# Substitutions in a minibinder against a 4'-phosphopantetheinyl transferase domain

The target, a 4'-phosphopantetheinyl transferase domain-containing protein from Bacillota: MVLFFARGQVDSDKFVKFCYENYKDIMSRYGAELPSKVEIVRIDGEKPRFDTDKAYFNLSHSGGVMMCGISHSEIGVDIEKIREIDYKKFDFIDAKDVEDFFEKWTERESYLKFTGEGLSGFRKEIPADAHFEHFPVWDEYHACVCAEEQNVIAYEIDVNAIND

The starting minibinder, 63 residues long: MSASRRLLLAYLDLARELAKEPPDVDEDFDAELPDGTEVEVRRADGRIYIRFENVRLIYFLQR

Predicted complex (target, then binder):
């Protein structure tokens, strides 16, 4: 799977399509053939998806950073700017400090997005066999991905490189 | 954006080559892309990091 982190002002649809073009190029290095173009399908009450079953994506943003993950199977991603909050109000998250809280929070959010469960799954326990990868991002952010695919390639990109 | 796509692939190609060698210690060094661009490389914690200016690759090694 390929993850993309962009810092700065970014149009989400433009960013997702940039991520897909790079995902397609990267996957061709591994012998995969993907559609030359995709469109983003948006249906109320559902997370956005591509108009193909050959690639799955998920998008998250926080505090000027955008995260997009792309995989050959379902994927959930979450990114959060680390900040002071009253995290002890979340009784289903046993966190030692704010950083530990955002690690656990992003893990839960990425899982819910992976399953496609909305707030109805908010308090459910995460299965022990769920697969996660965690990323400290630009010192101020924590990100997590939930996916069945375990191989990770990740890029951190300044928005100026995208808007070239 | 076309320049950025070529750069991301060049980072990947370098990381895949470096992944063929067995690392037994953390290391930092500079490497050269095919177009002559010098990039900073770090091997640590089962990962390869490749950076130049505003773009960084994180490549996860197979277990």
């Amino acid at each position: 799977m390929v993850l993309f982190f962009a810092r700065g002002q970014v149009d989400s649809d433009k960013f997702v399509k940039f991520c897909y073009e790079n995902y397609k190029d990267i996957m061709s290095r591994y012998g995969a053939e993907l559609p030359s173009k995709v469109e983003i399908v948006r249906i109320d009450g559902e997370k956005p998806r591509f108009d193909t079953d050959k690639a799955y994506f998920n998008l998250s943003h926080s505090g000027g950073v955008m995260m997009c993950g792309i995989s050959h199977s379902e994927i959930g991603v979450d990114i959060e700017k680390i900040r002071e909050i009253d995290y002890k109000k979340f009784d289903f998250i046993d966190a030692k400090d704010v950083e530990d809280f955002f690690e656990k929070w992003t893990e839960r959010e990425s899982y819910l997005k992976f399953t496609g469960e909305g707030l109805s799954g908010f308090r459910k326990e995460i299965p022990a066999d769920a697969h996660f990868e965690h990323f400290p991002v630009w010192d101020e952010y924590h990100a997590c991905v939930c996916a069945e695919e375990q191989n990770v390639i990740a890029y951190e990109i300044d928005v100026n490189a995208i808007n070239d | 954006m076309s320049a950025s796509r070529r750069l991301l692939l060049a980072y990947l190609d370098l990381a895949r080559e470096l992944a063929k060698e067995p690392p037994d210690v953390d290391e930092d060094f500079d490497a050269e892309l095919p177009d002559g661009t010098e990039v900073e490389v770090r091997r640590a914690d089962g990962r390869i990091y490749i950076r130049f200016e505003n773009v960084r690759l994180i490549y996860f090694l197979q277990r």

The site combined a target helix, running through F18, D25, I26, R29 and Y30, with a strand from V152 to D158, flanked by E133 and F135. The binder's first helix lay along the target helix, while its fourth strand paired with the target strand through backbone hydrogen bonds.

All structures and outcomes here were computed, with each effect judged from a predicted interface and none measured. Each candidate was built on, and compared with, the template, meaning the best design so far. Substitutions always refer to the binder.

## 1. L8→I and R56→Y

This pair was predicted to impair binding severely. In the template, L8 on the first helix packed against target N22 and Y155, and R56 on the fourth strand formed a salt bridge with target E156. Tyrosine could not supply that charge, but the candidate had no reliable placement on the target, and neither substitution could be singled out.

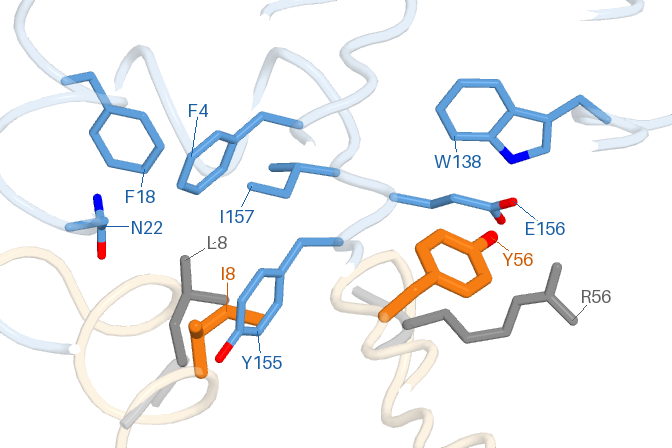
L8→I and R56→Y laid onto the earlier pose near target F18, N22, Y155 and E156, with old side chains gray, new ones orange and target residues blue. Throughout, dashed lines are the polar contacts of just the one model drawn; the text counts only contacts that most of the models share.

## 2. L12→M

The modelled interface deteriorated sharply with L12→M. Leucine, midway along the first helix, had packed against target I26, R29 and I153. Methionine kept I26 and I153 and reached Y30 and Y155 but left R29, while binder D13 gained a hydrogen bond to Y30. The new contacts apparently did not make up for the altered fit beside R29.

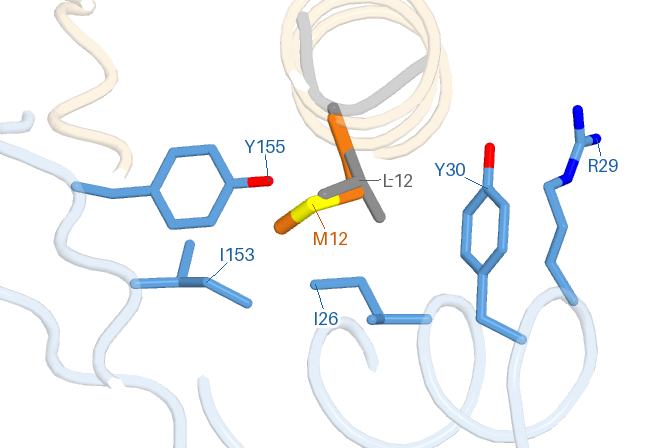
L12→M with target I26, R29, Y30, I153 and Y155.

## 3. Y11→F and Y59→K

By the model, this candidate was far less likely to bind. Binder Y11 had only grazed target Y155, whereas Y59, on the fourth strand, rested on target I153. Putting a charge against that hydrophobic residue was a plausible liability, although no dependable complex emerged and the lost hydroxyl at position 11 might also have mattered.

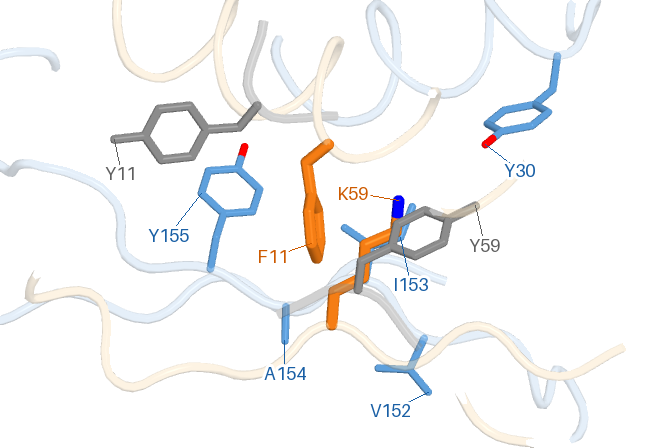
Y59→K and Y11→F near target Y30, I153 and Y155.

## 4. R16→K

Despite keeping the charge, R16→K was predicted to impair binding. From the first helix, arginine had packed on target Y30 and hydrogen-bonded to the backbone of target R29. Lysine kept only the Y30 contact. It avoided the close approach to R29's positive charge, but the hydrogen bond from the longer guanidinium-bearing side chain seemed to be worth more.

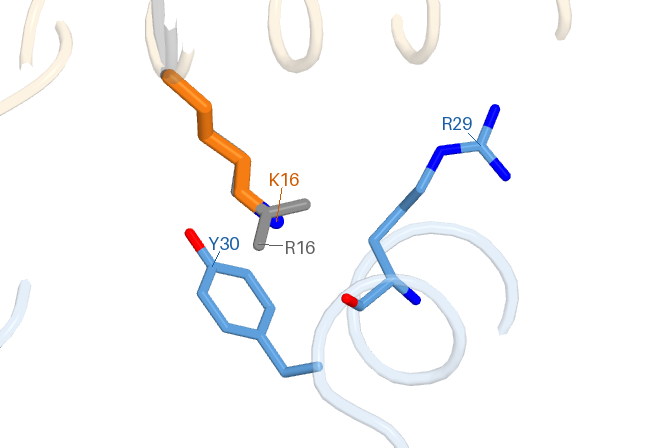
R16→K beside target R29 and Y30.

## 5. R56→V

R56→V left the modelled interface about as good as before, and the template stayed. Valine gave up the salt bridge and packing with target E156 but preserved the backbone hydrogen bond. Elsewhere, binder M1 met target D25 and binder S4 hydrogen-bonded to target D164. The salt bridge thus looked dispensable, at least with a strand-favoring residue in its place.

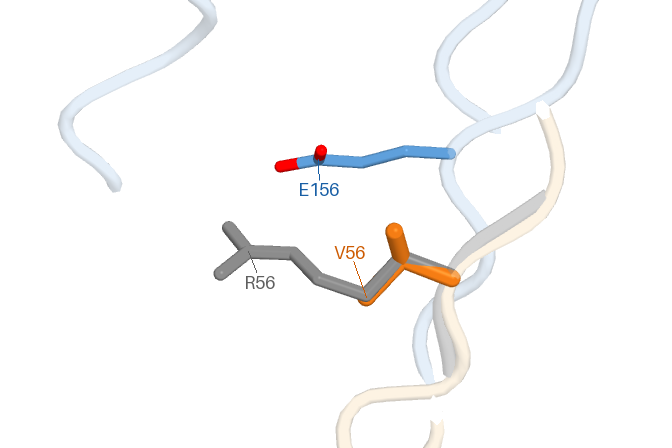
R56→V beside target E156.

## 6. L8→I and V55→I

With these two isoleucines the modelled interface improved, and the candidate became the template. I8 retained the contacts with target N22 and Y155 and added F18 and I26. On the fourth strand, I55 kept target I157 and also reached A161. Binder R16 now packed on target R29, although binder L12 lost target I153 and binder R47 lost its salt bridge to target E133.

Fuller hydrophobic packing probably explained the gain, though the two contributions could not be separated. Since I8 was acceptable here, Y56 became the likelier culprit in the first candidate.

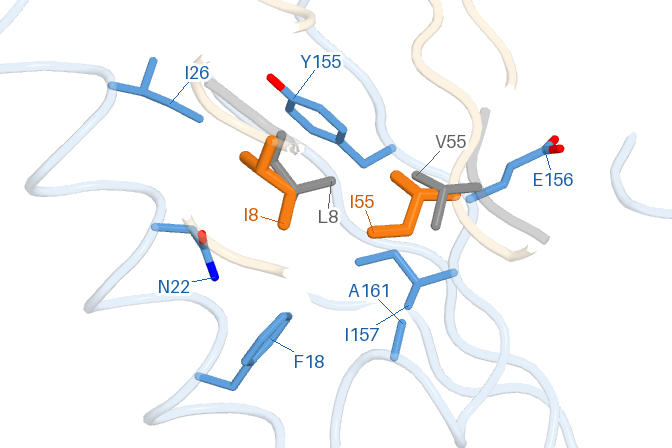
L8→I and V55→I among target F18, N22, I26, Y155, I157 and A161.

## 7. D13→Q and Q62→R

A large loss of binding was predicted for this pair. D13, on the first helix, had packed against target R29 and formed a salt bridge with it, while Q62, near the C-terminus, only brushed target N151. Neutralizing R29's partner was the more obvious suspect, but the model found no convincing pose, and Q62→R could not be cleared.

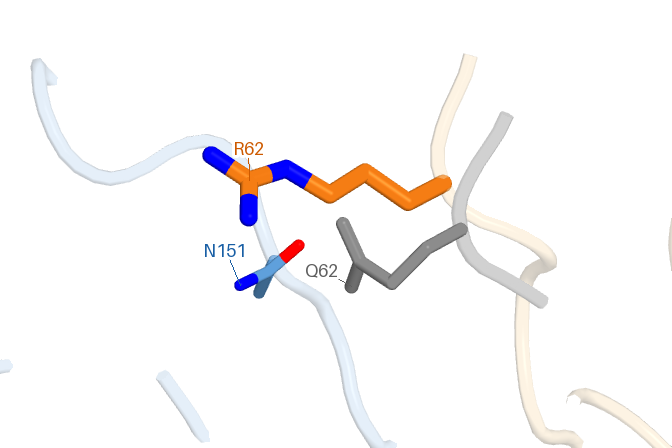
Q62→R beside target N151.

## 8. R5→A and Y11→A

The double alanine candidate was much less likely to bind, by the model. Binder R5 had formed salt bridges with target E21 and D25, and alanine could not serve that acidic patch. Y11 had little target contact, though its ring may have supported the binder's own fold. With the complex left uncertain, either loss could have been responsible.

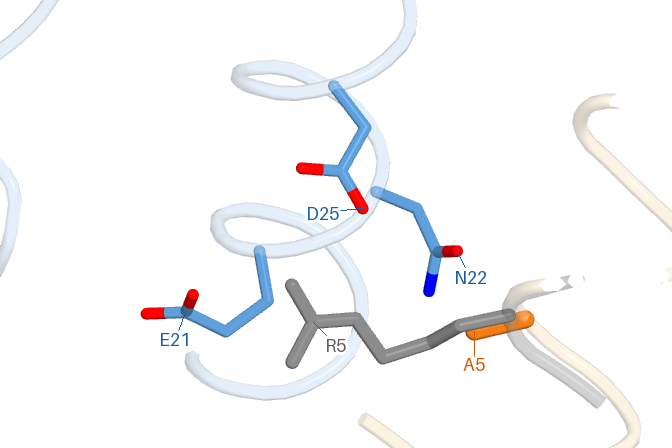
R5→A laid onto the earlier pose, with target E21, N22 and D25.

## 9. S2→Y

S2→Y alone was predicted to weaken binding greatly. This serine, in the N-terminal loop, had no consistent contact with the target, and the tyrosine variant could not be positioned reliably. The contacts offered no explanation.

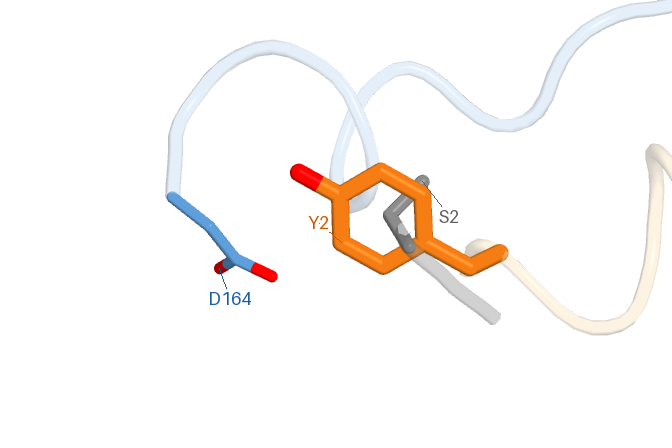
S2→Y near target D164.

## 10. R16→S

The modelled interface deteriorated when R16 became serine. The short side chain hardly reached target Y30 and lost both the packing on target R29 and the hydrogen bond to its backbone. Binder D13 and Y59 also lost packing, on target R29 and I153 respectively. Together with the lysine result, this suggested that position 16 needed arginine's reach and hydrogen bonding.

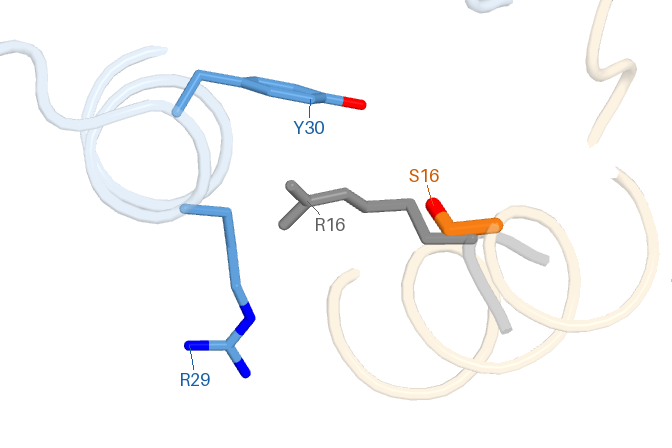
R16→S beside target R29 and Y30.

## 11. F60→H

F60→H made the design less likely to bind, by the model. Near the end of the fourth strand, phenylalanine had lain against target E133, F135 and V152; histidine touched only F135. Its smaller, more polar ring was probably a poorer cover for this partly hydrophobic patch.

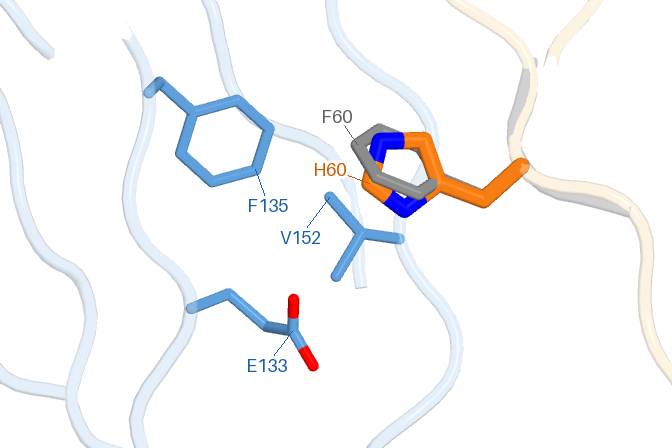
F60→H with target E133, F135 and V152.

## 12. A3→K and S4→F

These substitutions at the start of the first helix were predicted to impair binding. Position 3 had no lasting target contact with either residue. S4 had touched target A161 and hydrogen-bonded to its backbone, whereas phenylalanine packed among target F18, I157, V159 and I162, and binder I55 lost A161. The extra bulk may have disturbed the local fit, although the lysine's share was unknown.

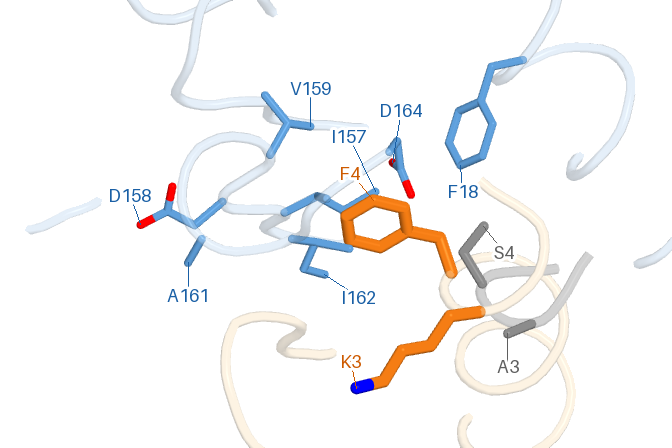
S4→F and A3→K near target F18, I157, V159, A161 and I162.

## 13. N54→G

N54→G was predicted to improve binding and was carried into the template. In the loop leading to the fourth strand, glycine kept the backbone hydrogen bond with target D158 while giving up asparagine's packing on it. Binder S4 lost its packing on target A161 and gained a hydrogen bond to target D164. Glycine's conformational freedom may have let the loop enter the strand pairing with less strain.

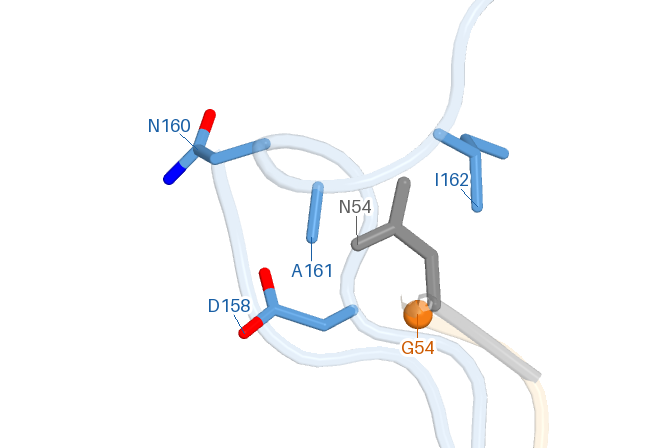
N54→G near target D158, N160, A161 and I162.

## 14. L12→M and I55→V

This combination caused a steep deterioration in the modelled interface. M12 again left target R29, packing on I26, Y30 and I153, and binder R16 lost both its hydrogen bond and its packing with R29. Position 55, now back to valine, shifted from target I162 to I157. Methionine had been damaging by itself in candidate 2, making it the stronger suspect, though valine may have added to the loss.

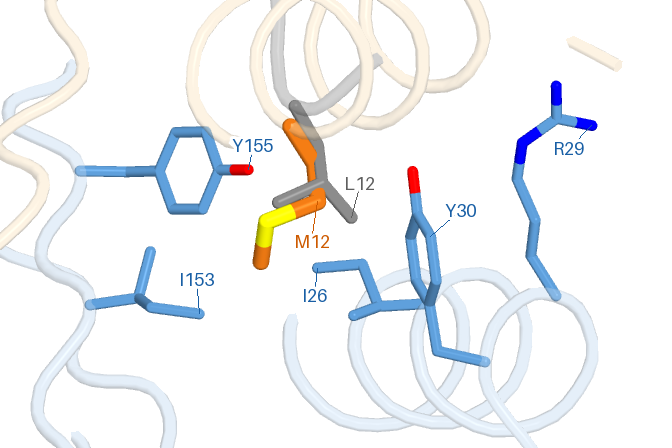
L12→M among target I26, R29, Y30, I153 and Y155.

## 15. L12→F and Y49→E

By the model, this candidate was about as likely to bind as the template, which was retained. F12 kept leucine's contacts with target I26 and R29 and extended to Y30 and I153. However, binder R16 stopped packing on target R29, and binder I58 on target A154. Position 49, on the third strand, made no regular target contact as either tyrosine or glutamate.

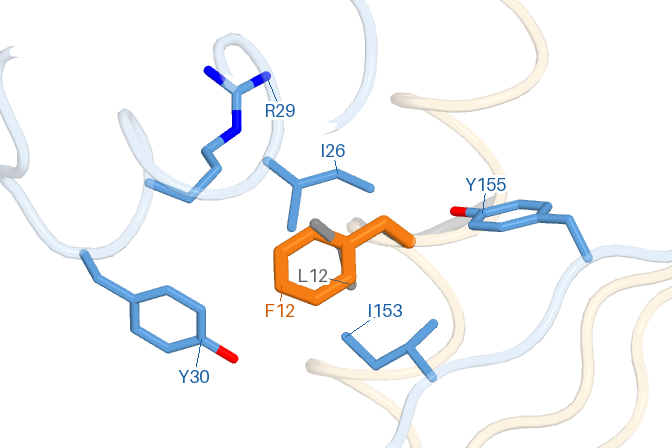
L12→F among target I26, R29, Y30, I153 and Y155.

## 16. E21→L

Replacing the binder's own E21 with leucine was predicted to impair binding heavily. This loop residue had no persistent contact with the target, and the variant yielded no trustworthy pose. Exposing a hydrophobic side chain might have unsettled the binder, but the interface contacts did not account for the result.

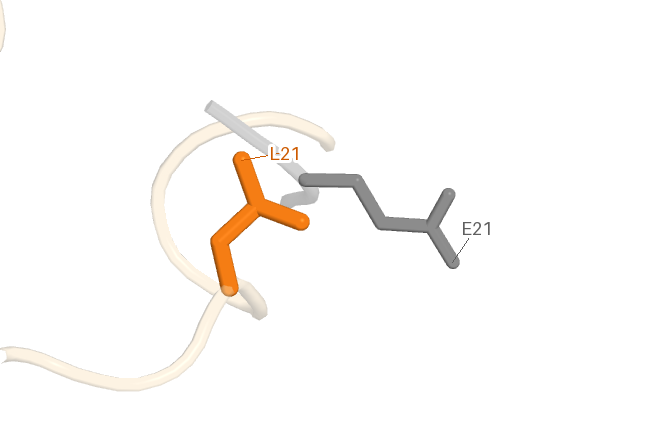
E21→L on the binder, with no target residue close enough to be drawn.

## 17. L12→F

On its own, L12→F left predicted binding essentially unchanged and was not adopted. The ring again covered target I26, R29, Y30 and I153, while binder R16 lost its packing on R29, so gain and loss may have cancelled. Unlike methionine, phenylalanine reached Y30 without leaving R29, which may be why it was tolerated. The similar outcome of candidate 15 implied that Y49→E had done little.

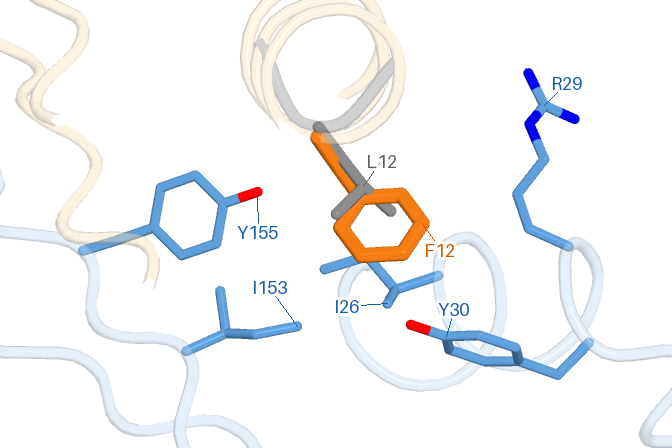
L12→F with target I26, R29, Y30, I153 and Y155.

## 18. L7→R and D28→E

The modelled interface deteriorated with this pair. Neither position 7 on the first helix nor position 28 on the first strand engaged the target consistently, before or after. Binder S4 lost its contacts with target F18 and D164, and binder R5 its packing on target E21, while binder F60 gained contacts with target E133 and V152. The effect appeared indirect and could not be assigned to either substitution.

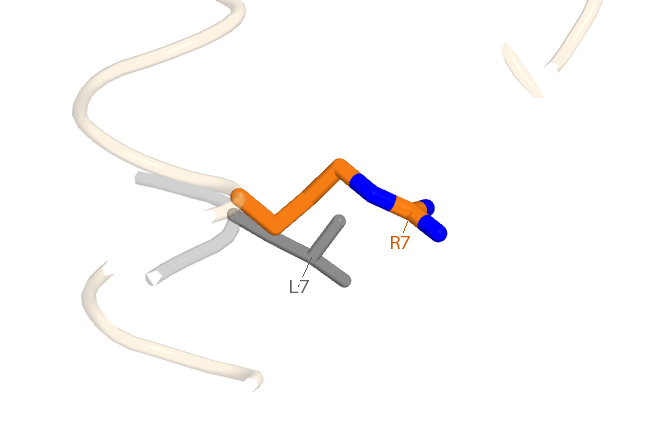
L7→R on the binder, with no target residue near enough to be drawn.

## 19. L12→F and F52→G

Together, these made the design more likely to bind, by the model, and both were kept. F12 packed on target I26, R29, Y30 and I153 as before, but this time binder R16 retained its packing on R29. Binder M1, S4 and F60 gained packing on target D25, I162 and E133 respectively, while S4, D13 and I58 lost it on target F18, R29 and A154.

Since L12→F alone had been neutral, the improvement pointed to F52→G, at least in the company of F12. Position 52, on the third strand, had no stable target contact with either residue, so it presumably acted through the binder's own conformation.

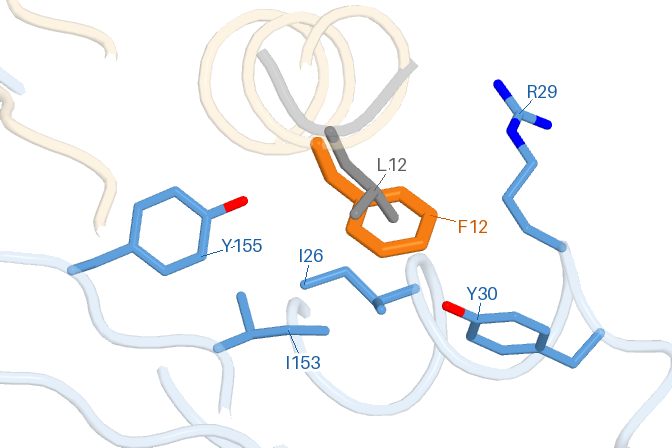
L12→F beside target I26, R29, Y30, I153 and Y155.

## The best design and what the target wants

Candidate 19 was the best overall, carrying L8→I, L12→F, F52→G, N54→G and V55→I. Its interface was modelled with confidence, and it was predicted to bind far better than the starting design.

Its sequence: MSASRRLILAYFDLARELAKEPPDVDEDFDAELPDGTEVEVRRADGRIYIRGEGIRLIYFLQR

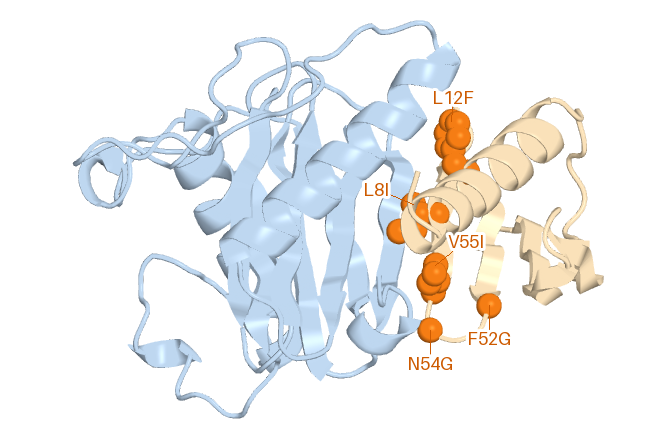
The final complex, with the target pale blue, the binder pale orange and side chains differing from the start as orange spheres.

On the binder's first helix, the predictions favored hydrophobic residues flanked by charged ones. Isoleucine at 8 sat against target N22 and Y155, and leucine or phenylalanine at 12 against target I26 and R29. Arginine at 16 hydrogen-bonded to the backbone of target R29 and packed on Y30. R5, facing target E21 and D25, and D13, facing target R29, looked worth keeping, though each was replaced only alongside another substitution.

Along the target strand, the predictions favored backbone pairing from binder positions 54, 56, 58 and 60, with glycine at 54 and phenylalanine at 60 over target F135 and V152. Isoleucine at 55, tyrosine at 59 and glycine at 52 belonged to the best design but were never tested singly. Position 56 accepted either arginine or valine.

The predictions disfavored methionine at 12, lysine or serine at 16, histidine at 60 and, less certainly, aromatic bulk at 4 or 56. Additional contacts did not guarantee a better modelled interface, and positions without target contacts were not free to vary, as tyrosine at binder position 2 and leucine at binder position 21 showed.